# Tuning an antibody Fv against a WYL domain-containing protein

The target is a WYL domain-containing protein from Malonomonas rubra, possibly just one domain of it. The starting Fv sits mainly on a set of strands, where charged and hydrophobic side chains lie close together.

Target sequence: MNFTELISQAGRQRRTVRLTFRGKVDEQQVESAELEPYNTREFGGKVSLFCLDVERCVCLNVDLASIIDAEITNHSFKPRFPVAF

Starting Fv: VH: EVQLQESGPSLVKPSQTLSLTCSVTGDSVTRREWSWIRKFPGNKLEYMGYIDYDGSTYYHPSLKSRISITRDTSKNQYYLQLNSVTTEDTATYYCASESGKVWGAGTTVTVSS VL: DIVLTQSPATLSVTPGDSVSLSCRASQSVDVYLHWYQQKSHESPRLLIKYVSIRISGIPSRFSGSGSGTDFTLSINSVETEDFGMYFCQQKRNDAQTFGGGTKLEIK

Predicted complex (target, then binder):
């Protein structure tokens, strides 16, 4: 329900999250990824999650408004960046 | 791992109240949204409602004021209460996580005199 | 309520066939369309969430597609374990509904 609280909790606990979110180009295309959550950032009224895609090993900025589902996994991570929630 | 188990009567008389219990193991009843779903003879599924992790509830309009969903955090259980049942309430009742990933085995309830 | 109409009601196939099951909504459900399998004497099993996201442990022969009001569950090369009922579910709003189901049976 409140994805921001769930993601923040996961970051503080050093647990990954499985997110389902809309594609940047086609919002009817959904994507799923396991992410290491690090912080949120605000630019021009948009809030994004800075995170790392565990499988692809790339950093992402996911628009919070694009998130349609989130769940904390049973996987832990060793932070590669400061976790600031 | 999360597990759900329904319990309650298999036979209820018309006009009585159907009361079912879902026992939750492997997670706290306050950490997820939990649902009740029923399956009628003829394979029709009906979503009944849910209880949120803060205790807020939603009930499907078709059940209106007949339904109540509650929980007991000390027992790690949540409950279905369906008032004024008729033979049309005969169904297999399932508890499930709102995500749909975890379901109980189901309990068949017959409403008959 | 948003009505989900599944077709066909029954689909008879031989193992190895590929099939498509249709789910049509009376109004747009956006991407909030999910698919379940239910075998005899078992609980429903979530296969696909949000149109196309396969649940962990679900074989890759299952896939979902569609948007808005028209959705399809595809099974490439049906296996004997796949026979049973298939239901779509919409969660566009709290007044969630299920389709009437498609029975996948052996020919």
């Amino acid at each position: 329900m409140n994805f921001t609280e769930l993601i923040s909790q996961a970051g503080r606990q050093r647990r990954t999250v499985r997110l389902t979110f809309r594609g940047k180009v086609d919002e009817q295309q959904v994507e799923s990824a396991e992410l290491e959550p690090y912080n949120t950032r605000e630019f021009g009224g948009k809030v994004s999650l800075f995170c790392l895609d565990v499988e692809r090993c790339v950093c992402l900025n996911v628009d919070l408004a694009s998130i349609i589902d989130a769940e904390i996994t049973n996987h832990s991570f060793k932070p590669r960046f400061p976790v600031a929630f | 791992e999360v597990q759900l188990q329904e319990s309650g009567p298999s036979l209820v008389k018309p006009s009585q109240t159907l009361s079912l219990t879902c026992s939750v193991t492997g997670d706290s009843v306050t950490r997820r949204e939990w649902s009740w779903i029923r399956k009628f003879p003829g394979n029709k599924l009906e979503y009944m409602g849910y209880i949120d992790y803060d205790g807020s509830t939603y009930y499907h309009p078709s059940l209106k004021s007949r339904i109540s969903i509650t929980r007991d955090t000390s027992k790690n259980q949540y409950y279905l209460q369906l008032n004024s049942v008729t033979t049309e309430d005969t169904a297999t009742y399932y508890c499930a996580s709102e995500s749909g990933k975890v379901w109980g085995a189901g309990t068949t309830v017959t409403v008959s005199s | 309520d948003i009505v989900l109409t599944q077709s066909p009601a029954t689909l008879s196939v031989t193992p190895g066939d590929s099939v498509s099951l249709s789910c049509r909504a009376s109004q747009s459900v956006d991407v909030y369309l999910h698919w379940y399998q239910q075998k005899s004497h078992e609980s429903p099993r979530l296969l696909i969430k949000y149109v196309s996201i396969r649940i962990s442990g679900i074989p890759s022969r299952f896939s979902g597609s569609g948007s808005g009001t028209d959705f399809t569950l595809s099974i490439n090369s049906v296996e004997t374990e796949d026979f049973g009922m298939y239901f779509c579910q919409q969660k566009r709003n709290d007044a969630q509904t299920f389709g009437g189901g498609t029975k996948l049976e052996i020919k």

Every structure and binding effect here is computed, and none is measured. Numbering is sequential along each chain. Binder residues are marked VH or VL, and unmarked residues belong to the target.

At the start, VH K101 forms a salt bridge with target E71, VL D30 with R22, and VL K49 with D69. VL V31, VL Y50 and VL I53 supply packing on the strands.

## The VH loops and the strand face

The first mutant combines VH E33R and VH Y53S. The glutamate has no stable target contact, and the tyrosine only grazes M1. Predicted binding is improved, making this the running best. Neither new residue holds a steady contact, so the contacts do not explain the gain.

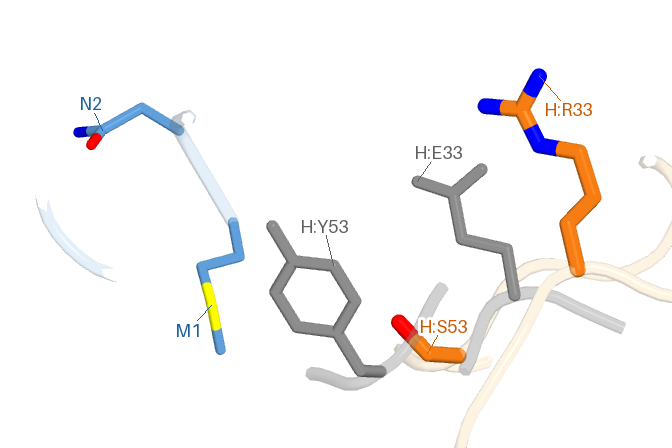
VH Y53S and VH E33R near target M1 and N2, with old side chains gray, new ones orange and target residues blue. These views use one predicted model apiece and draw its polar contacts as dashes; the discussion ignores those that don't recur across predictions.

Next come VL D30E and VL Y50V. The aspartate pairs with R22 and hydrogen-bonds to Q28, while the tyrosine lies against T20, I68 and D69. This mutant scores far below the running best and is dropped. It cannot be placed reliably on the target. A longer acid may misalign the salt bridge, or branched valine may fit the strands poorly.

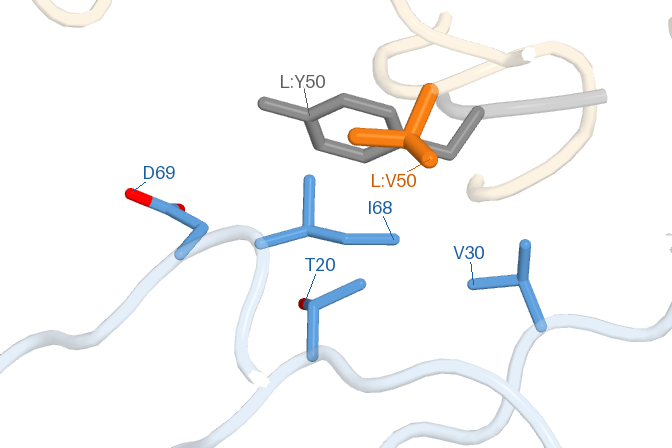
VL Y50V with target T20, V30, I68 and D69.

VH R31S, VH R32G, VL Y32S and VL Y50G shrink four side chains together. Neither arginine has a lasting contact, VL Y32 brushes R22 and I68, and VL Y50 covers T20, I68 and D69. The result is a large predicted gain, and all four substitutions carry forward.

The Fv shifts. VH S31 hydrogen-bonds to Q13 and R15, while the other new residues make only glancing contact: VH G32 with L6 and I72, VL S32 with I68, and VL G50 with V30 and I68. Elsewhere, VH D27 gains a salt bridge to R15, VH T30 a backbone hydrogen bond to Q9, and VH R33 a hydrogen bond to the N2 backbone. VL D30 loses its bond to Q28, and VL I53 leaves target S32. Removing bulk, and positive charge near R15, plausibly lets CDR-H1 settle against the target's helix, though no single substitution can take the credit.

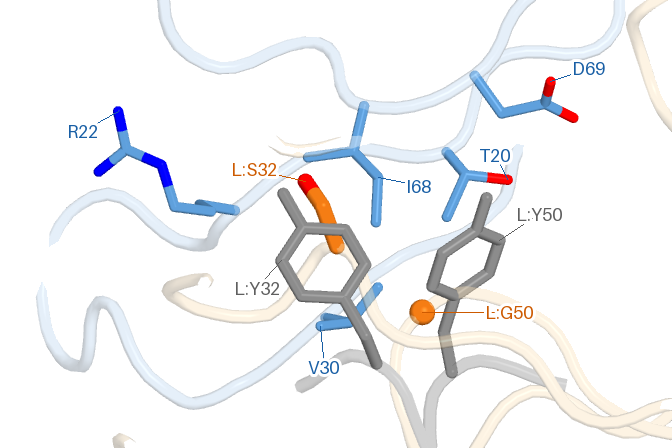
VL Y50G and VL Y32S with target T20, R22, V30, I68 and D69.

## Around the target's N-terminus and helix

VH E98D and VL R92N alter both CDR3 loops. The glutamate rests against M1, which the arginine only skims. The pair outperforms the running best in silico and replaces it. Both new residues touch M1 only lightly, so added contact is not the explanation. The shorter acid might ease repulsion from the target's acidic strand residues.

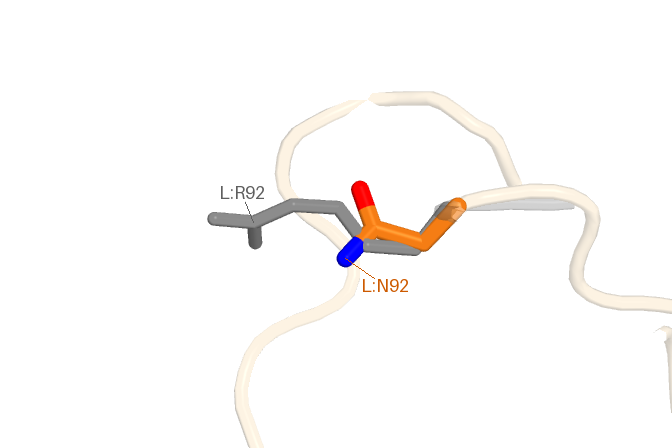
VL R92N, with no target residue near enough to draw.

VH R33E and VH S53D introduce two acids. The arginine bonds to the N2 backbone and leans on L6, while the serine bonds to E5 and contacts Q9. Predicted binding is sharply reduced, and no dependable pose emerges. Glutamate cannot donate arginine's hydrogen bond, and aspartate probably repels E5.

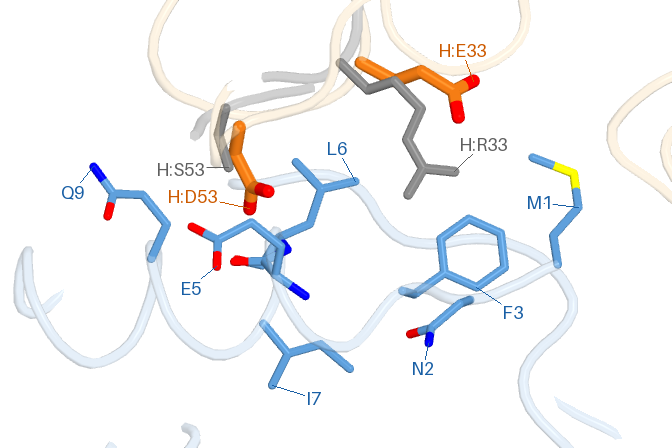
VH R33E and VH S53D overlaid on the earlier pose, near target N2, E5, L6 and Q9.

Another mutant carries VH T30N, VH R33G, VL S32Y and VL G50R. The threonine makes the backbone bond to Q9, the arginine holds N2 and L6, and both VL residues graze I68, with VL G50 also near V30. It underperforms badly in silico, leaving its placement uncertain. Losing VH R33 and restoring VL bulk could each disturb the fit.

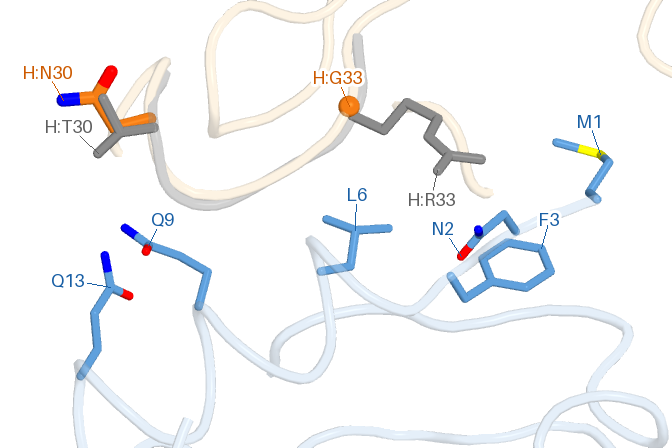
VH R33G and VH T30N overlaid on the earlier pose, near target N2, L6, Q9 and Q13.

## The salt bridges and their neighbours

VL D30E returns, now with VL D94N. VL D30 pairs with R22, and VL D94 just reaches M1. A large predicted loss follows, with no trustworthy pose. Both mutants containing VL D30E fare poorly, which suggests that reach matters as well as charge, although neither tests it alone.

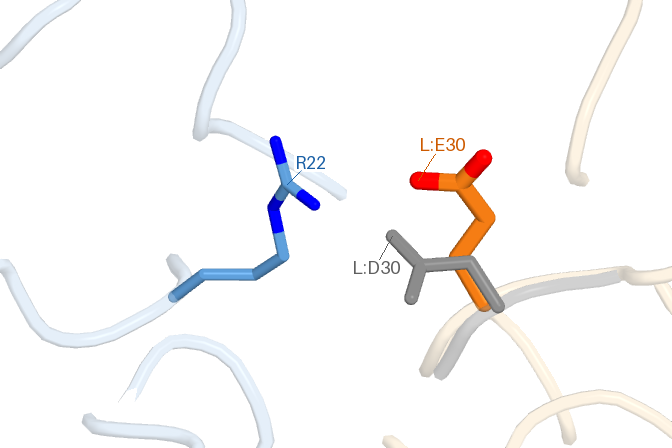
VL D30E overlaid on the earlier pose, beside target R22.

VH D27A and VL K49R change two salt-bridge partners. The aspartate pairs with R15, and the framework lysine pairs with D69 while lying across T20. The mutant scores far below the running best, and its binding mode is unresolved. Alanine cannot form an ion pair, and arginine's broad tip may not fit where lysine does.

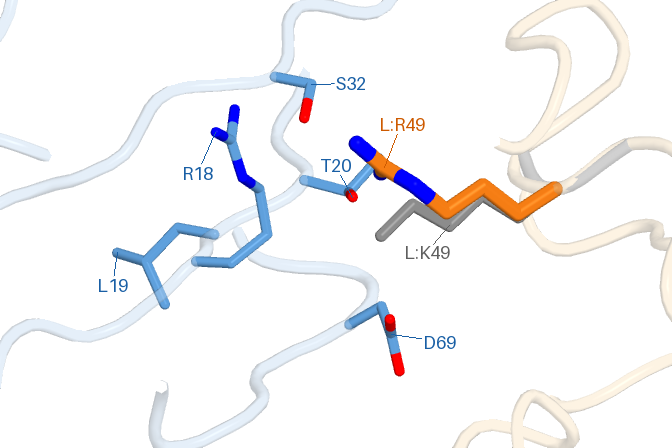
VL K49R overlaid on the earlier pose, near target R18, T20 and D69.

The next set is VH G32Y, VH R33S, VH D52A and VL D30A. In that order, the old residues skim L6 and I72, engage N2 and L6, sit against E5, and pair with R22. Predicted binding is greatly reduced. With no reliable pose, blame is hard to divide between lost polar contacts and possible crowding by tyrosine.

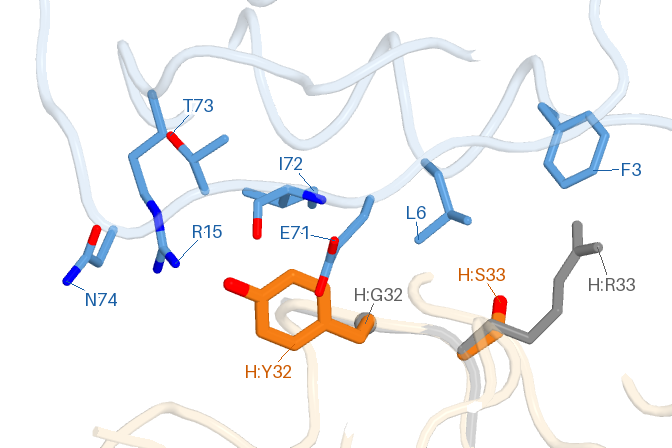
VH R33S and VH G32Y overlaid on the earlier pose, near target F3, L6, R15 and I72.

VH R33V replaces the arginine at N2 and L6, while VH D98E lengthens the acid that brushes M1. The predicted loss is large. Valine contacts M1 and L6, and glutamate rests on M1 but brings its charge close to D69. VH Y50 gains packing with M1, and VL D94 bonds to the M1 backbone. However, VH T30 loses its bond to Q9, VH S53 its bond to E5, and VH D52 its packing there. Extra contact with M1 apparently cannot offset a looser hold on the helix and repulsion from D69.

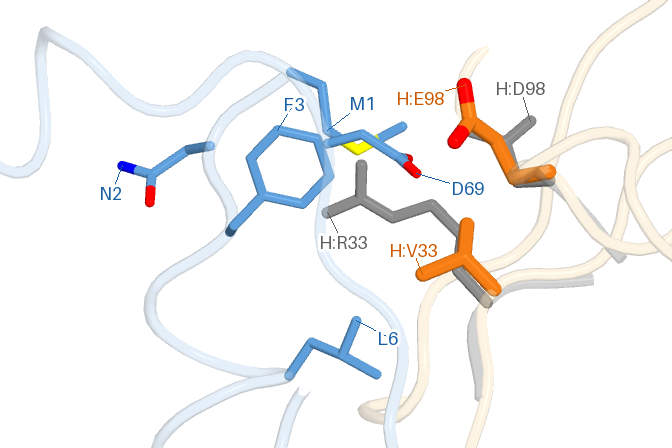
VH R33V and VH D98E with target M1, N2, L6 and D69.

VH D27S, VH D54E, VL S32Q and VL K49F span the site. VH D27 and VL K49 pair with R15 and D69 respectively, VH D54 lies against like-charged E5, and VL S32 grazes I68. This combination falls far short of the running best in silico and has no well-defined pose. Giving up two salt bridges is a likely cause.

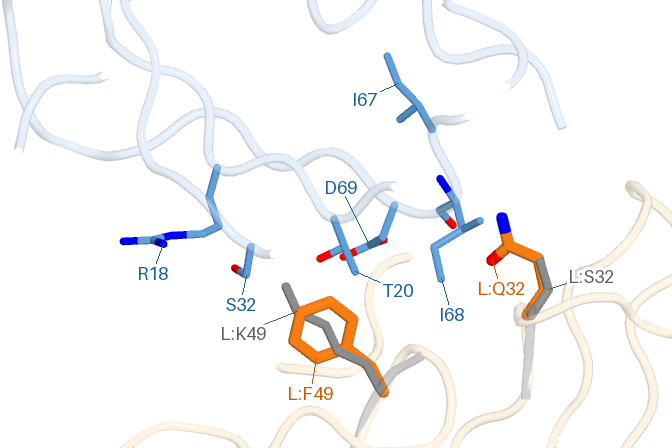
VL K49F and VL S32Q overlaid on the earlier pose, near target T20, I68 and D69.

VL D30N neutralizes the partner of R22, and VL D94E extends a residue in marginal contact with M1. Predicted binding is much reduced, and the placement is unreliable. Asparagine keeps aspartate's size, so the missing charge is a natural suspect, but VL D94E may contribute.

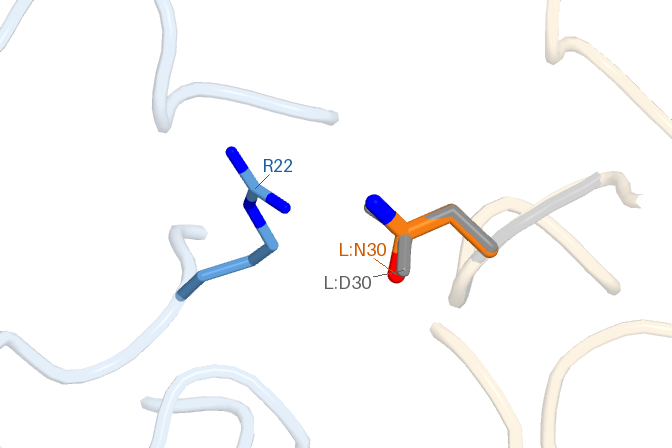
VL D30N overlaid on the earlier pose, beside target R22.

## CDR-H2, CDR-H1 and the VL loops

VH S53H and VH D54V act at the helix, where the serine bonds to E5 and touches Q9, and the aspartate sits against E5. The mutant scores far below the running best, without a credible pose. Any relief of charge repulsion seems outweighed, perhaps because histidine is too large for the serine's place.

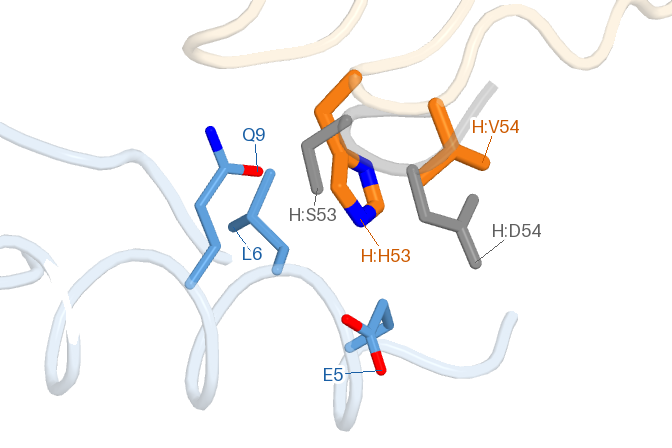
VH S53H and VH D54V with target E5, L6 and Q9.

VH R33G is then paired with VL D94N. The arginine engages N2 and L6, whereas the aspartate hardly meets M1. The predicted loss is again large, and the Fv's position is uncertain. Removing the arginine's contacts is the simplest explanation, though VL D94N also appears in an earlier loss.

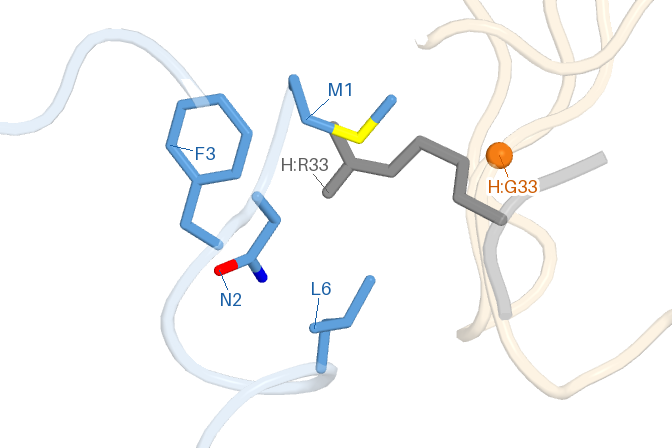
VH R33G with target M1, N2, F3 and L6.

VH D27W replaces the partner of R15, and VL G50N adds a side chain where glycine skims V30 and I68. The mutant underperforms by a wide margin in silico. In a shifted pose, tryptophan only brushes R15, I72 and N74, asparagine rests on T20, and VL I53 picks up E31. The salt bridge is gone, as are the hydrogen bonds of VH T30 and VH S31. The new packing appears a poor trade for that polar network.

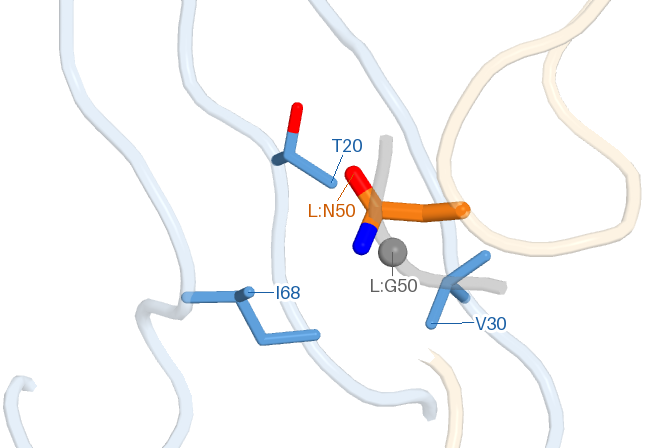
VL G50N with target T20, V30 and I68.

## What this target wants

The best design overall is the fourth mutant, which scores far above the start and has a confidently predicted interface. It carries VH R31S, R32G, E33R, Y53S and E98D, plus VL Y32S, Y50G and R92N.

Final Fv: VH: EVQLQESGPSLVKPSQTLSLTCSVTGDSVTSGRWSWIRKFPGNKLEYMGYIDSDGSTYYHPSLKSRISITRDTSKNQYYLQLNSVTTEDTATYYCASDSGKVWGAGTTVTVSS VL: DIVLTQSPATLSVTPGDSVSLSCRASQSVDVSLHWYQQKSHESPRLLIKGVSIRISGIPSRFSGSGSGTDFTLSINSVETEDFGMYFCQQKNNDAQTFGGGTKLEIK

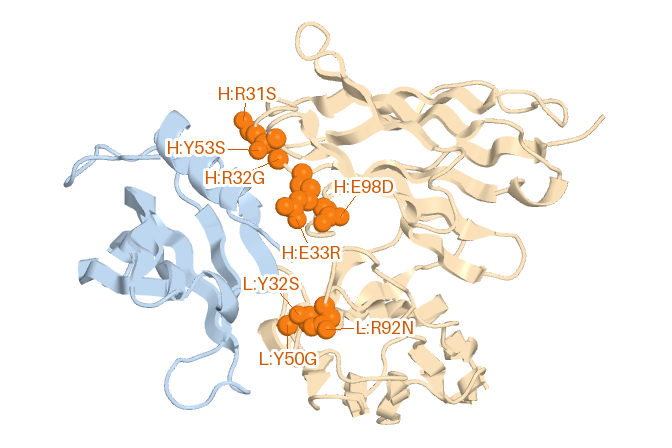
The final complex, with the target pale blue, the binder pale orange and side chains that differ from the start as orange spheres.

The predictions favor complementary charges: aspartates at VH 27 and VL 30 for R15 and R22, lysines at VL 49 and VL 91 for D69, and lysine at VH 101 for E71. Along the N-terminus and helix, they favor VH R33 for N2 and L6, with small polar residues at VH 30, 31 and 53 bonding to Q9, Q13, R15 and E5. On the strands, VL V31 and VL I53 provide hydrophobic packing around V30, although they, like VL K91 and VH K101, are never varied.

Because substitutions always come in groups, each positional preference is an inference. The models favor keeping VH 32, VL 32 and VL 50 small and the acid at VH 98 short. They disfavor adding negative charge beside E5, resizing salt-bridge partners, and trading the polar contacts of CDR-H1 for hydrophobic bulk.